Shaping a nanobody against ClpS

A tryptophan lies on one of the strands that form this binding site, with a leucine and a threonine on another strand and acidic residues in an adjoining loop. The target is ClpS, the ATP-dependent Clp protease adaptor protein, from Agrococcus, and the binder is a nanobody. The structures and binding changes described here all come from computation, not from the lab.

The target sequence, possibly one domain of the protein: MSEVEQPSDTWSTVLWDDEVTLQPYVVHVLMHRFGLTRERALELMELAQRDGRAVVAHGAREEQEMHVAGLHGDGLLATLERAAS

The starting nanobody: QVQLQESGGGLVQAGGSLRLSCAASGNIFGIYIWGWYRQAPGKEREFVAGINRRGRTSYADSVKGRFTISRDNAKNTVYLQMNSLKPEDTAVYYCAVLAPSGVTGGIFEQYWGQGTQVTVSS

Backbone model:
Amino acid sequence: MSEVEQPSDTWSTVLWDDEVTLQPYVVHVLMHRFGLTRERALELMELAQRDGRAVVAHGAREEQEMHVAGLHGDGLLATLERAAS
Amino acid sequence: QVQLQESGGGLVQAGGSLRLSCAASGNIFGIYIWGWYRQAPGKEREFVAGINRRGRTSYADSVKGRFTISRDNAKNTVYLQMNSLKPEDTAVYYCAVLAPSGVTGGIFEQYWGQGTQVTVSS
Repeated sequence: MSEVEQPSDTWSTVLWDDEVTLQPYVVHVLMHRFGLTRERALELMELAQRDGRAVVAHGAREEQEMHVAGLHGDGLLATLERAAS
Repeated sequence: QVQLQESGGGLVQAGGSLRLSCAASGNIFGIYIWGWYRQAPGKEREFVAGINRRGRTSYADSVKGRFTISRDNAKNTVYLQMNSLKPEDTAVYYCAVLAPSGVTGGIFEQYWGQGTQVTVSS
């Protein structure tokens, strides 16, 4: 069976800084899409602004693909990345 | 559609330097994010460096202070200057961009190059 996923095989949803998107909107999207507290969503939004990008979610590839597509539909810049480990 | 071609890879001694290039062609005016990624044998592809339209750069912790990403808008090319190379930097290096989708149903799409091999001998 060549399709068995390893336990450490995780993917990341990465949000990139976007100078045109309002901060309250980004926070709202992170809270609703990822179930984050307002405080955590603010931290990630600020991290993305400070560092240019932030990892906002981890998990199975298919789930992270859906998150990235959803963020794109919300007008936000996002990429799918394989987690190192 | 965006097409990417990496170049500049090769064999280098530990402590040496290489400069990778990624030339973009096609519908290049909508590119938002340029990135470099790498994949070592038997490992997962990982982020190395990225640069946005404003020139804001991001780096993986493992390369901070050694690698520098830059962009030449006149040539539609991004570079990765790799200094103080270590054997653990050995990998195929890929360029990727995030740009508007050419397909109905998506706002953005990530486009990938074919990769260039970097080998660092000890």

Residues are numbered sequentially along each chain, not by an antibody scheme. At the start, binder Y32 and I33 in CDR1 and L98 and F108 in CDR3 gather around target L77. Binder I33 and the framework residue F47 rest against target W16, while binder R54 in CDR2 forms salt bridges with target D17 and E19. Each step makes one or more substitutions in the current lead, initially this nanobody, and is compared with that lead.

Does L98M confer improved recognition of the target? No, predicted recognition worsens. In CDR3, the leucine lies against target L77 and T79. Methionine keeps L77 but trades T79 for target H72. Binder Y37 also loses its hydrogen bond to target E81, and binder Q110 leaves T79. Both side chains are hydrophobic, so the branched, less flexible shape of leucine may be what suits this spot. The starting design remains the current lead.

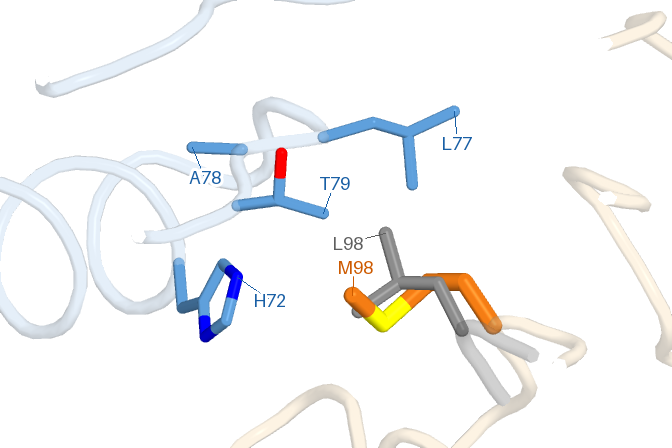
L98M beside target H72, L77, A78 and T79, with the old side chain in gray, the new one in orange and the target's residues in blue. The close-ups each come from a single predicted structure, whose polar contacts are dashed; some don't hold up in repeat predictions, and the text doesn't count them.

Does F108I help or hurt? It helps, according to the prediction. Like the phenylalanine, isoleucine at this CDR3 position touches target H72 and L77 and hydrogen-bonds to H72 through its backbone. Elsewhere, binder E44 gains a salt bridge with target R61, and binder S58 meets target W16. A smaller hydrophobic side chain may let the nanobody settle more comfortably. The Y37 and Q110 contacts lost in the previous step disappear here too, so they seem dispensable. F108I is carried forward.

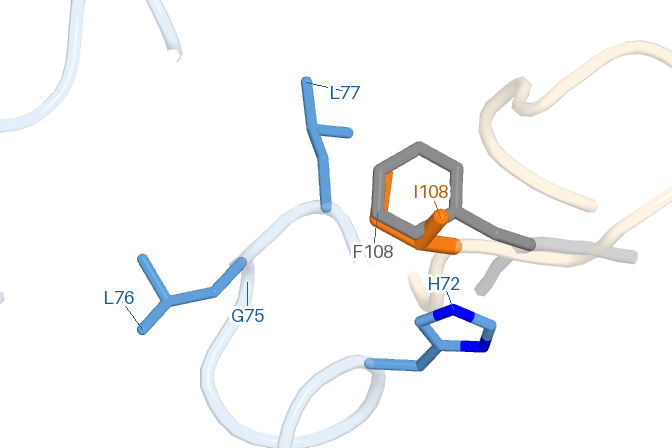
F108I with target H72, G75, L76 and L77.

After L98M, now made alongside I108, how well does this binder bind? Probably less well than before. This time methionine keeps target L77 and T79 and adds target W16 and A78, while binder I107 slips off target H72. Touching more of the target does not guarantee a better fit, and leucine stays.

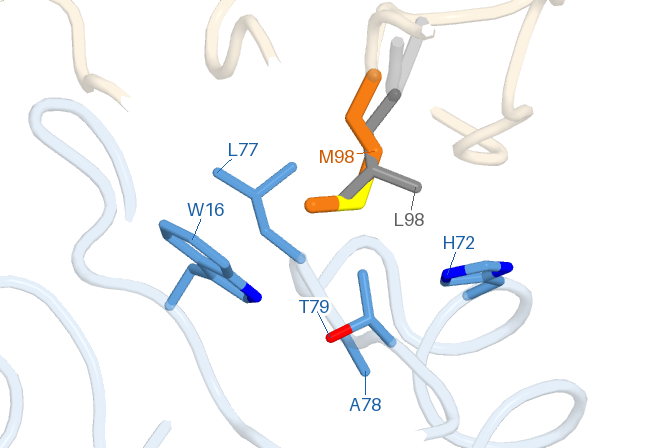
L98M among target W16, H72, L77, A78 and T79.

Should G50L be avoided? Yes, predicted binding drops steeply. The glycine in CDR2 only grazes target W16, and with leucine there the complex can no longer be modelled reliably. Although leucine often pairs well with tryptophan, there may simply be no room for it here. The current lead keeps G50.

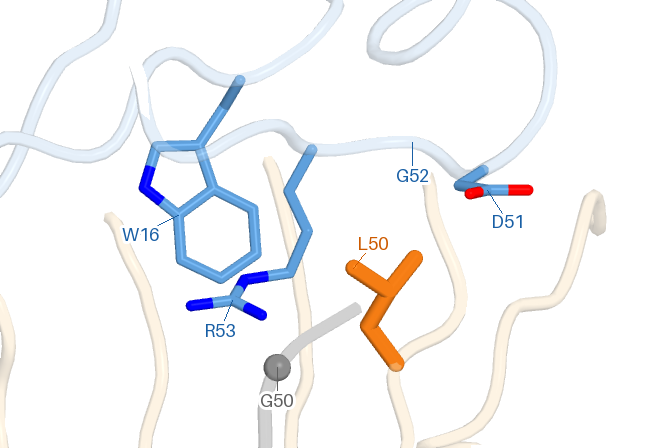
G50L near target W16, D51, G52 and R53.

Should I expect T57R to boost binding? No, expect essentially no change. This CDR2 threonine is only just within reach of target D51. Arginine could in principle pair with that aspartate, but it makes no consistent contact with the target, perhaps because it points toward solvent. The substitution is not kept.

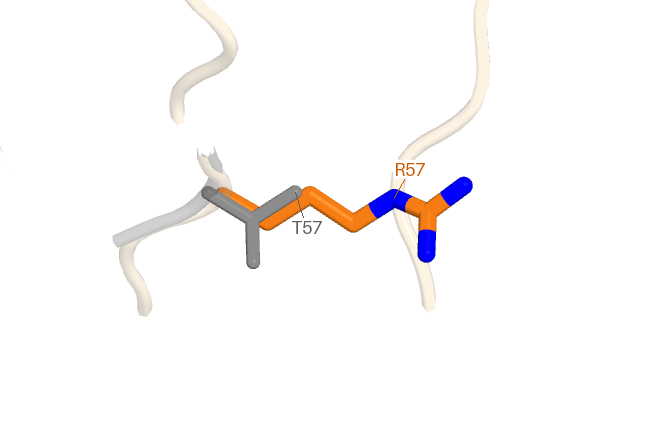
T57R, with no target residue close enough to be drawn.

Does G50S+R54T confer improved recognition of the target? No, modelled recognition is much poorer. In CDR2, serine presses against target W16 where glycine hardly reached it, and threonine still touches target E19 but lacks arginine's positive charge. Binder R56 picks up a salt bridge with target D17, while binder S58 loses W16 and binder I107 loses target H72. Crowding at the tryptophan or lost charge beside the acidic loop could be responsible. Neither substitution is kept.

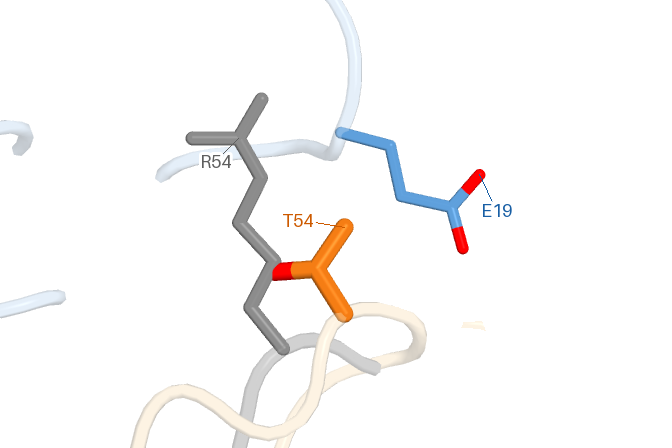
R54T beside target E19.

Does N52F+R54T help or hurt? It hurts predicted binding badly. In CDR2, the asparagine only skims target D17, whereas phenylalanine lies against target W16, D17 and G52. Threonine at binder position 54 all but leaves target E19. Binder R56 again pairs with D17, and binder S58 loses its hydrogen bond to the backbone of target D51. R54T is common to this step and the previous one, which makes it suspect, but its effect is not isolated. The pair is dropped.

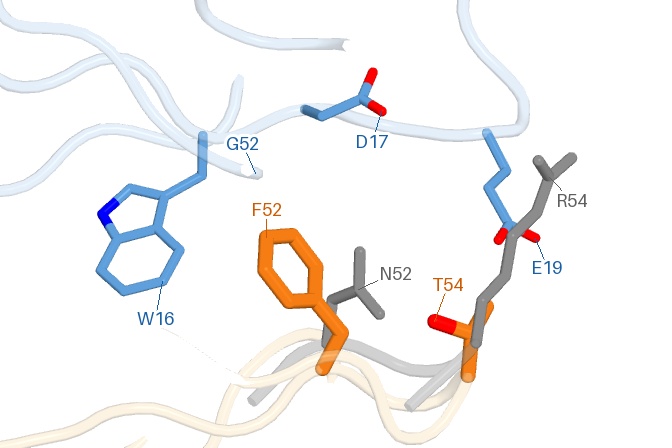
N52F+R54T with target W16, D17, E19 and G52.

After E109D, how well does this binder bind? Probably about as well as before. Either acid at this CDR3 position only brushes target H72, so shortening it plausibly matters little. Binder I108 now hydrogen-bonds to H72 backbone to backbone, while binder I107 loses H72 and binder S58 loses its bond to target D51. The current lead is unchanged.

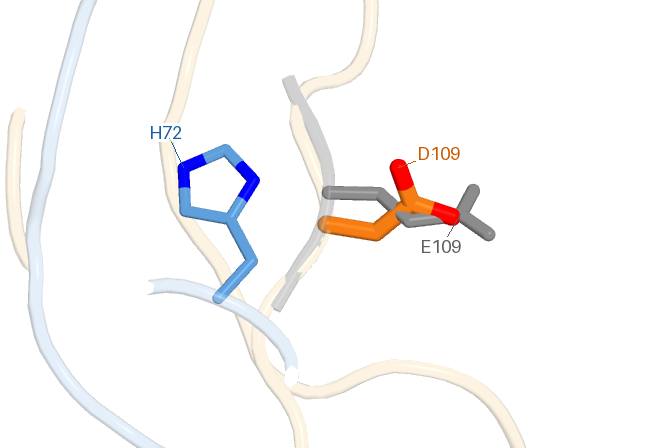
E109D beside target H72.

Should I33E+T57D be avoided? Yes, binding is predicted to fall sharply, and no dependable arrangement of the complex emerges. The CDR1 isoleucine had bridged target W16 and L77, while the CDR2 threonine had scarcely reached target D51. Putting a charge against those hydrophobic residues is the likelier problem, though the new aspartate might also repel D51. Both substitutions are discarded.

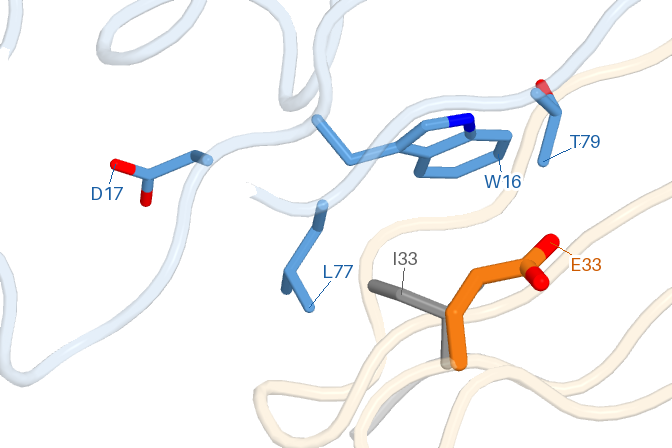
I33E with target W16, D17, L77 and T79.

Should I expect R54K+L98W to boost binding? No, expect a large decline. Binder R54 had rested against target E19, and binder L98 against target L77 and T79, but the variant cannot be placed on the target with any certainty. Lysine preserves the charge while tryptophan adds considerable bulk, so crowding is a reasonable guess, which the pair alone cannot confirm. The current lead stands.

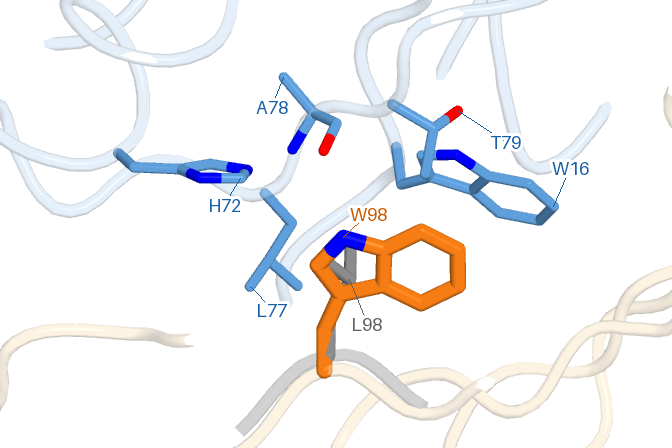
L98W, laid onto the earlier design's pose, with target W16, H72, L77, A78 and T79.

Does E109N confer improved recognition of the target? No; predicted recognition is essentially unaffected. The glutamate's faint contact with target H72 gives way to no lasting contact at all. Binder I107 moves from H72 to target G73, and binder I108 bonds backbone to backbone with H72. The negative charge at this position appears unimportant, and the substitution is not adopted.

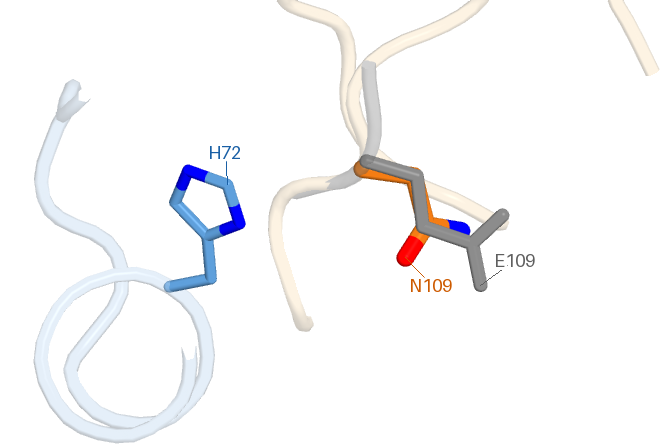
E109N near target H72.

Does S58G help or hurt? It helps greatly in the prediction. The CDR2 serine had leaned on target W16 and R53 and hydrogen-bonded to the backbone of target D51. Glycine gives up that bond and only grazes W16 and R53.

In the framework, binder E44 now lies against target R61, the backbone of binder R45 hydrogen-bonds to R61, and binder F47 moves from R53 to target T79. Binder L98 leaves T79, and binder I107 leaves target H72. Removing the side chain may let the framework seat better, which would outweigh a lost hydrogen bond. S58G joins F108I in the current lead.

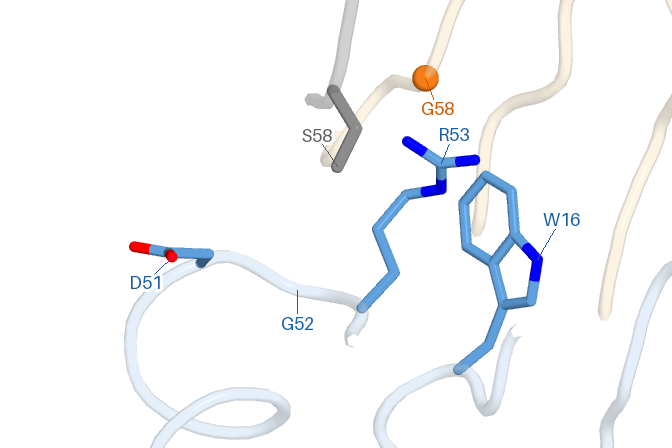
S58G with target W16, D51, G52 and R53.

After L98Y, how well does this binder bind? Probably far less well than before. The leucine had been resting on target L77, and tyrosine yields no trustworthy model of the complex. A rigid ring with a polar tip seems a poor match for a space that accommodates leucine. L98 is retained.

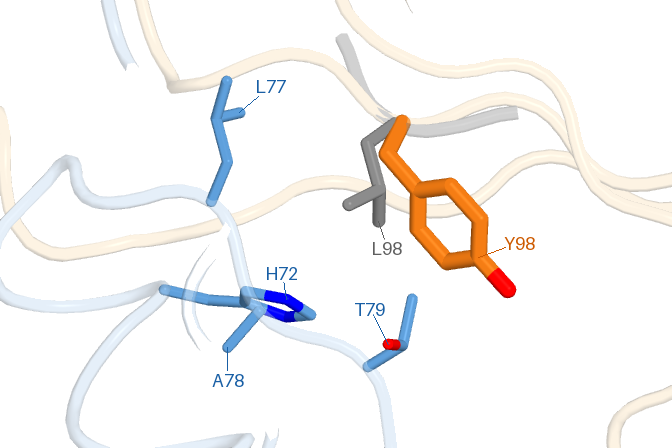
L98Y, laid onto the earlier design's pose, with target H72, L77, A78 and T79.

Should T57N be avoided? Not necessarily; it is predicted to be neutral. Threonine and asparagine both make only glancing contact with target W16 and R53. Together with the arginine result, this suggests that binder position 57 sits at the margin of the interface. The current lead keeps its threonine.

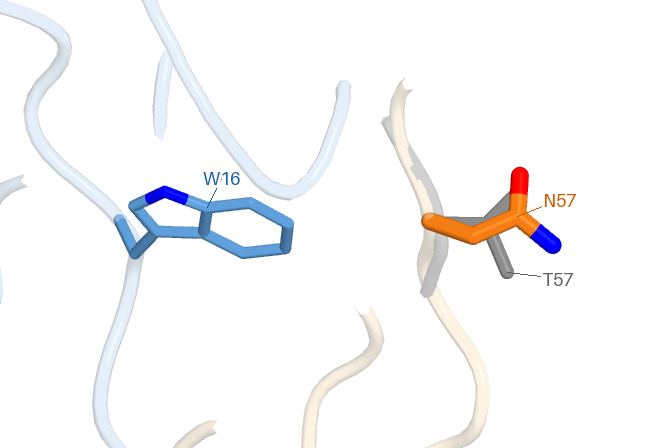
T57N beside target W16.

Should I expect R56T+I107P to boost binding? Yes, a boost is likely. In CDR2, the arginine had touched target G52 and hydrogen-bonded to the backbone of target R50. Threonine loses that bond but nestles against G52 and target R53. In CDR3, the isoleucine had rested on target G73, whereas proline only skims target H72, G73 and G75. Binder F47 also leaves target W16.

Removing a positive charge near R53 may ease repulsion, and proline may stiffen CDR3, but their contributions cannot be separated. Both are carried forward.

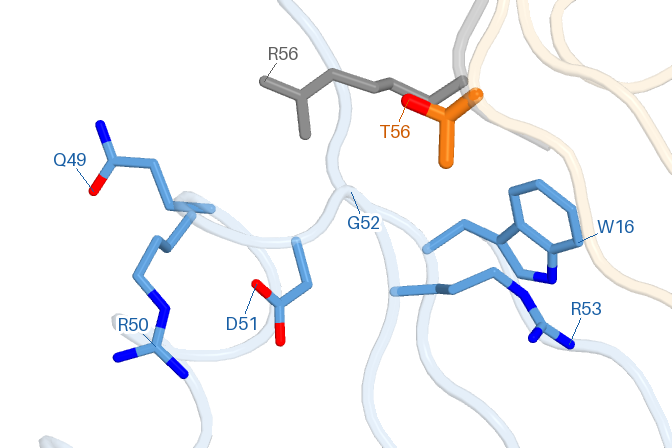
R56T with target W16, Q49, R50, D51, G52 and R53.

Does G50M confer improved recognition of the target? No, computed recognition deteriorates markedly. Methionine pushes against target W16 and G52, where glycine had hardly touched W16, and the nanobody shifts. Binder E44 and R45 lose their contacts with target R61, and binder E46 loses its salt bridge with target R82. Binder Y37, E44 and F47 find target E81, R82 and W16 respectively, evidently without making up the loss. As with leucine, lack of space is the likely cause, and G50 stays.

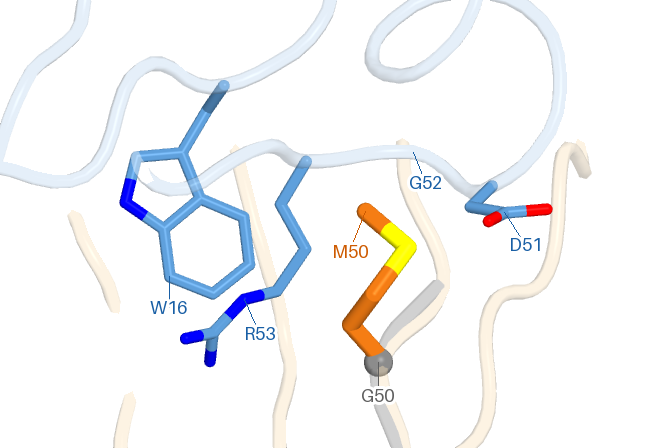
G50M, with the old binder laid onto the new pose, beside target W16, D51, G52 and R53.

Does G58Y+I108L help or hurt? It hurts predicted binding severely, leaving no credible placement on the target. Binder G58 had lain just at the reach of target W16 and R53. Binder I108 had fitted against target H72, G75 and L77, with a backbone hydrogen bond to H72. Since removing the serine at position 58 was favorable, tyrosine's bulk is the stronger suspect, but the leucine cannot be cleared. Neither is kept.

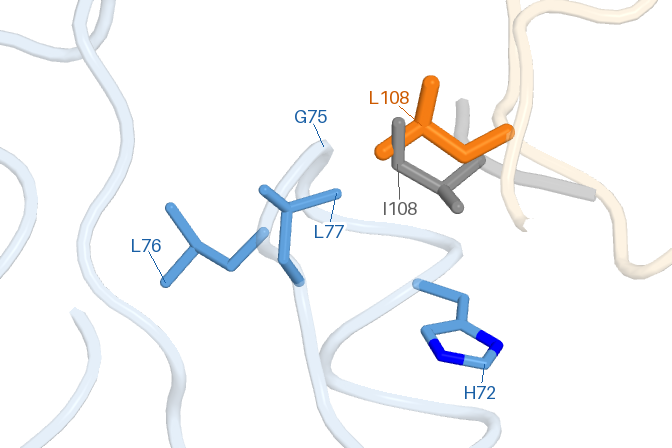
I108L, laid onto the earlier design's pose, with target H72, G75, L76 and L77.

After L98W on its own, how well does this binder bind? Probably much less well than before. Leucine touches target H72 and L77 in the current lead, while tryptophan keeps H72 but exchanges L77 for target T79. Binder F47 loses T79, and binder Q110 gains H72. The large ring seems unable to take leucine's place against L77 without disturbing its neighbors, so it is rejected.

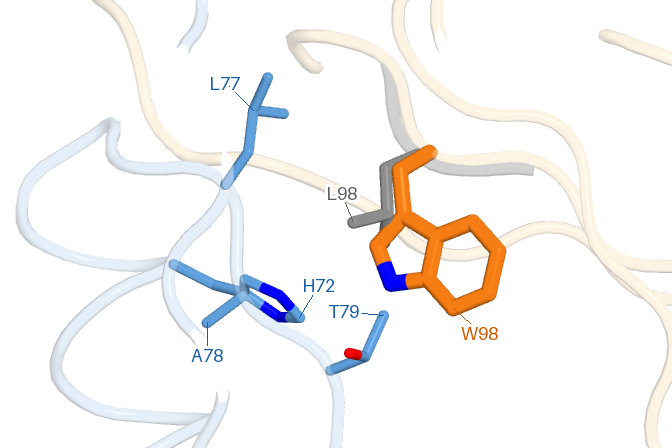
L98W with target H72, L77, A78 and T79.

Should N52W be avoided? Yes, modelled binding drops a long way. The CDR2 asparagine rests against target W16, and tryptophan keeps that contact while extending to target D18. However, binder R54 loses its salt bridge with target D17, and binder L98 comes away from target L77. The ring may wedge the surfaces apart, which would also fit the earlier result with phenylalanine here. N52 stays.

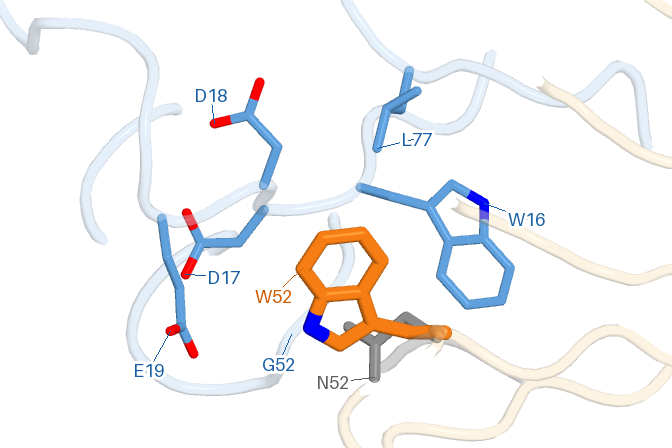
N52W with target W16, D17, D18, E19, G52 and L77.

The best design overall carries R56T+S58G+I107P+F108I. It is predicted to bind far better than the starting nanobody, and its interface is modelled with confidence.

Its sequence: QVQLQESGGGLVQAGGSLRLSCAASGNIFGIYIWGWYRQAPGKEREFVAGINRRGTTGYADSVKGRFTISRDNAKNTVYLQMNSLKPEDTAVYYCAVLAPSGVTGGPIEQYWGQGTQVTVSS

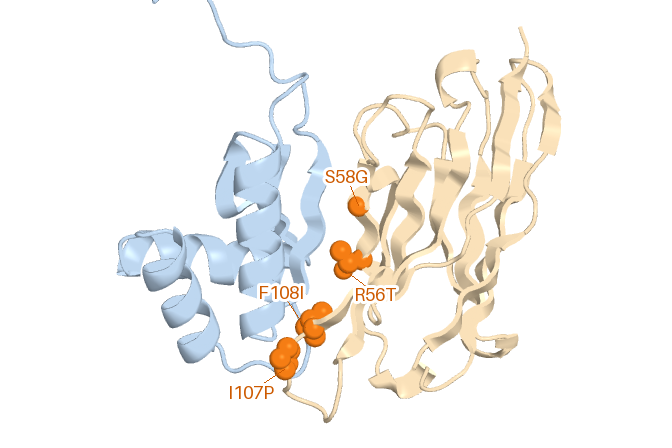
The whole final complex, with the target in pale blue, the binder in pale orange and the side chains that differ from the start as orange spheres.

The predictions favor a compact hydrophobic group around target L77, supplied by binder Y32, I33, L98 and I108. Leucine is preferred to methionine, tyrosine or tryptophan at position 98. Isoleucine is preferred to phenylalanine at 108, where the backbone also bonds to target H72. Near target W16, they favor leaving room: glycine at binder positions 50 and 58, a modest asparagine at 52, and the hydrophobic I33 alongside.

Complementary charges surround this core in the model. Binder R54 pairs with target D17 and E19, although it is never substituted alone. In the framework, binder E44 and the backbone of R45 hold target R61, binder E46 pairs with target R82, and binder F47 covers target T79 and E81. Binder T56 and P107 are favored as a pair, while positions 57 and 109 tolerate the single substitutions tried. Above all, the predictions argue against added bulk at binder positions 50, 52 and 98, even when it brings new contacts with the target.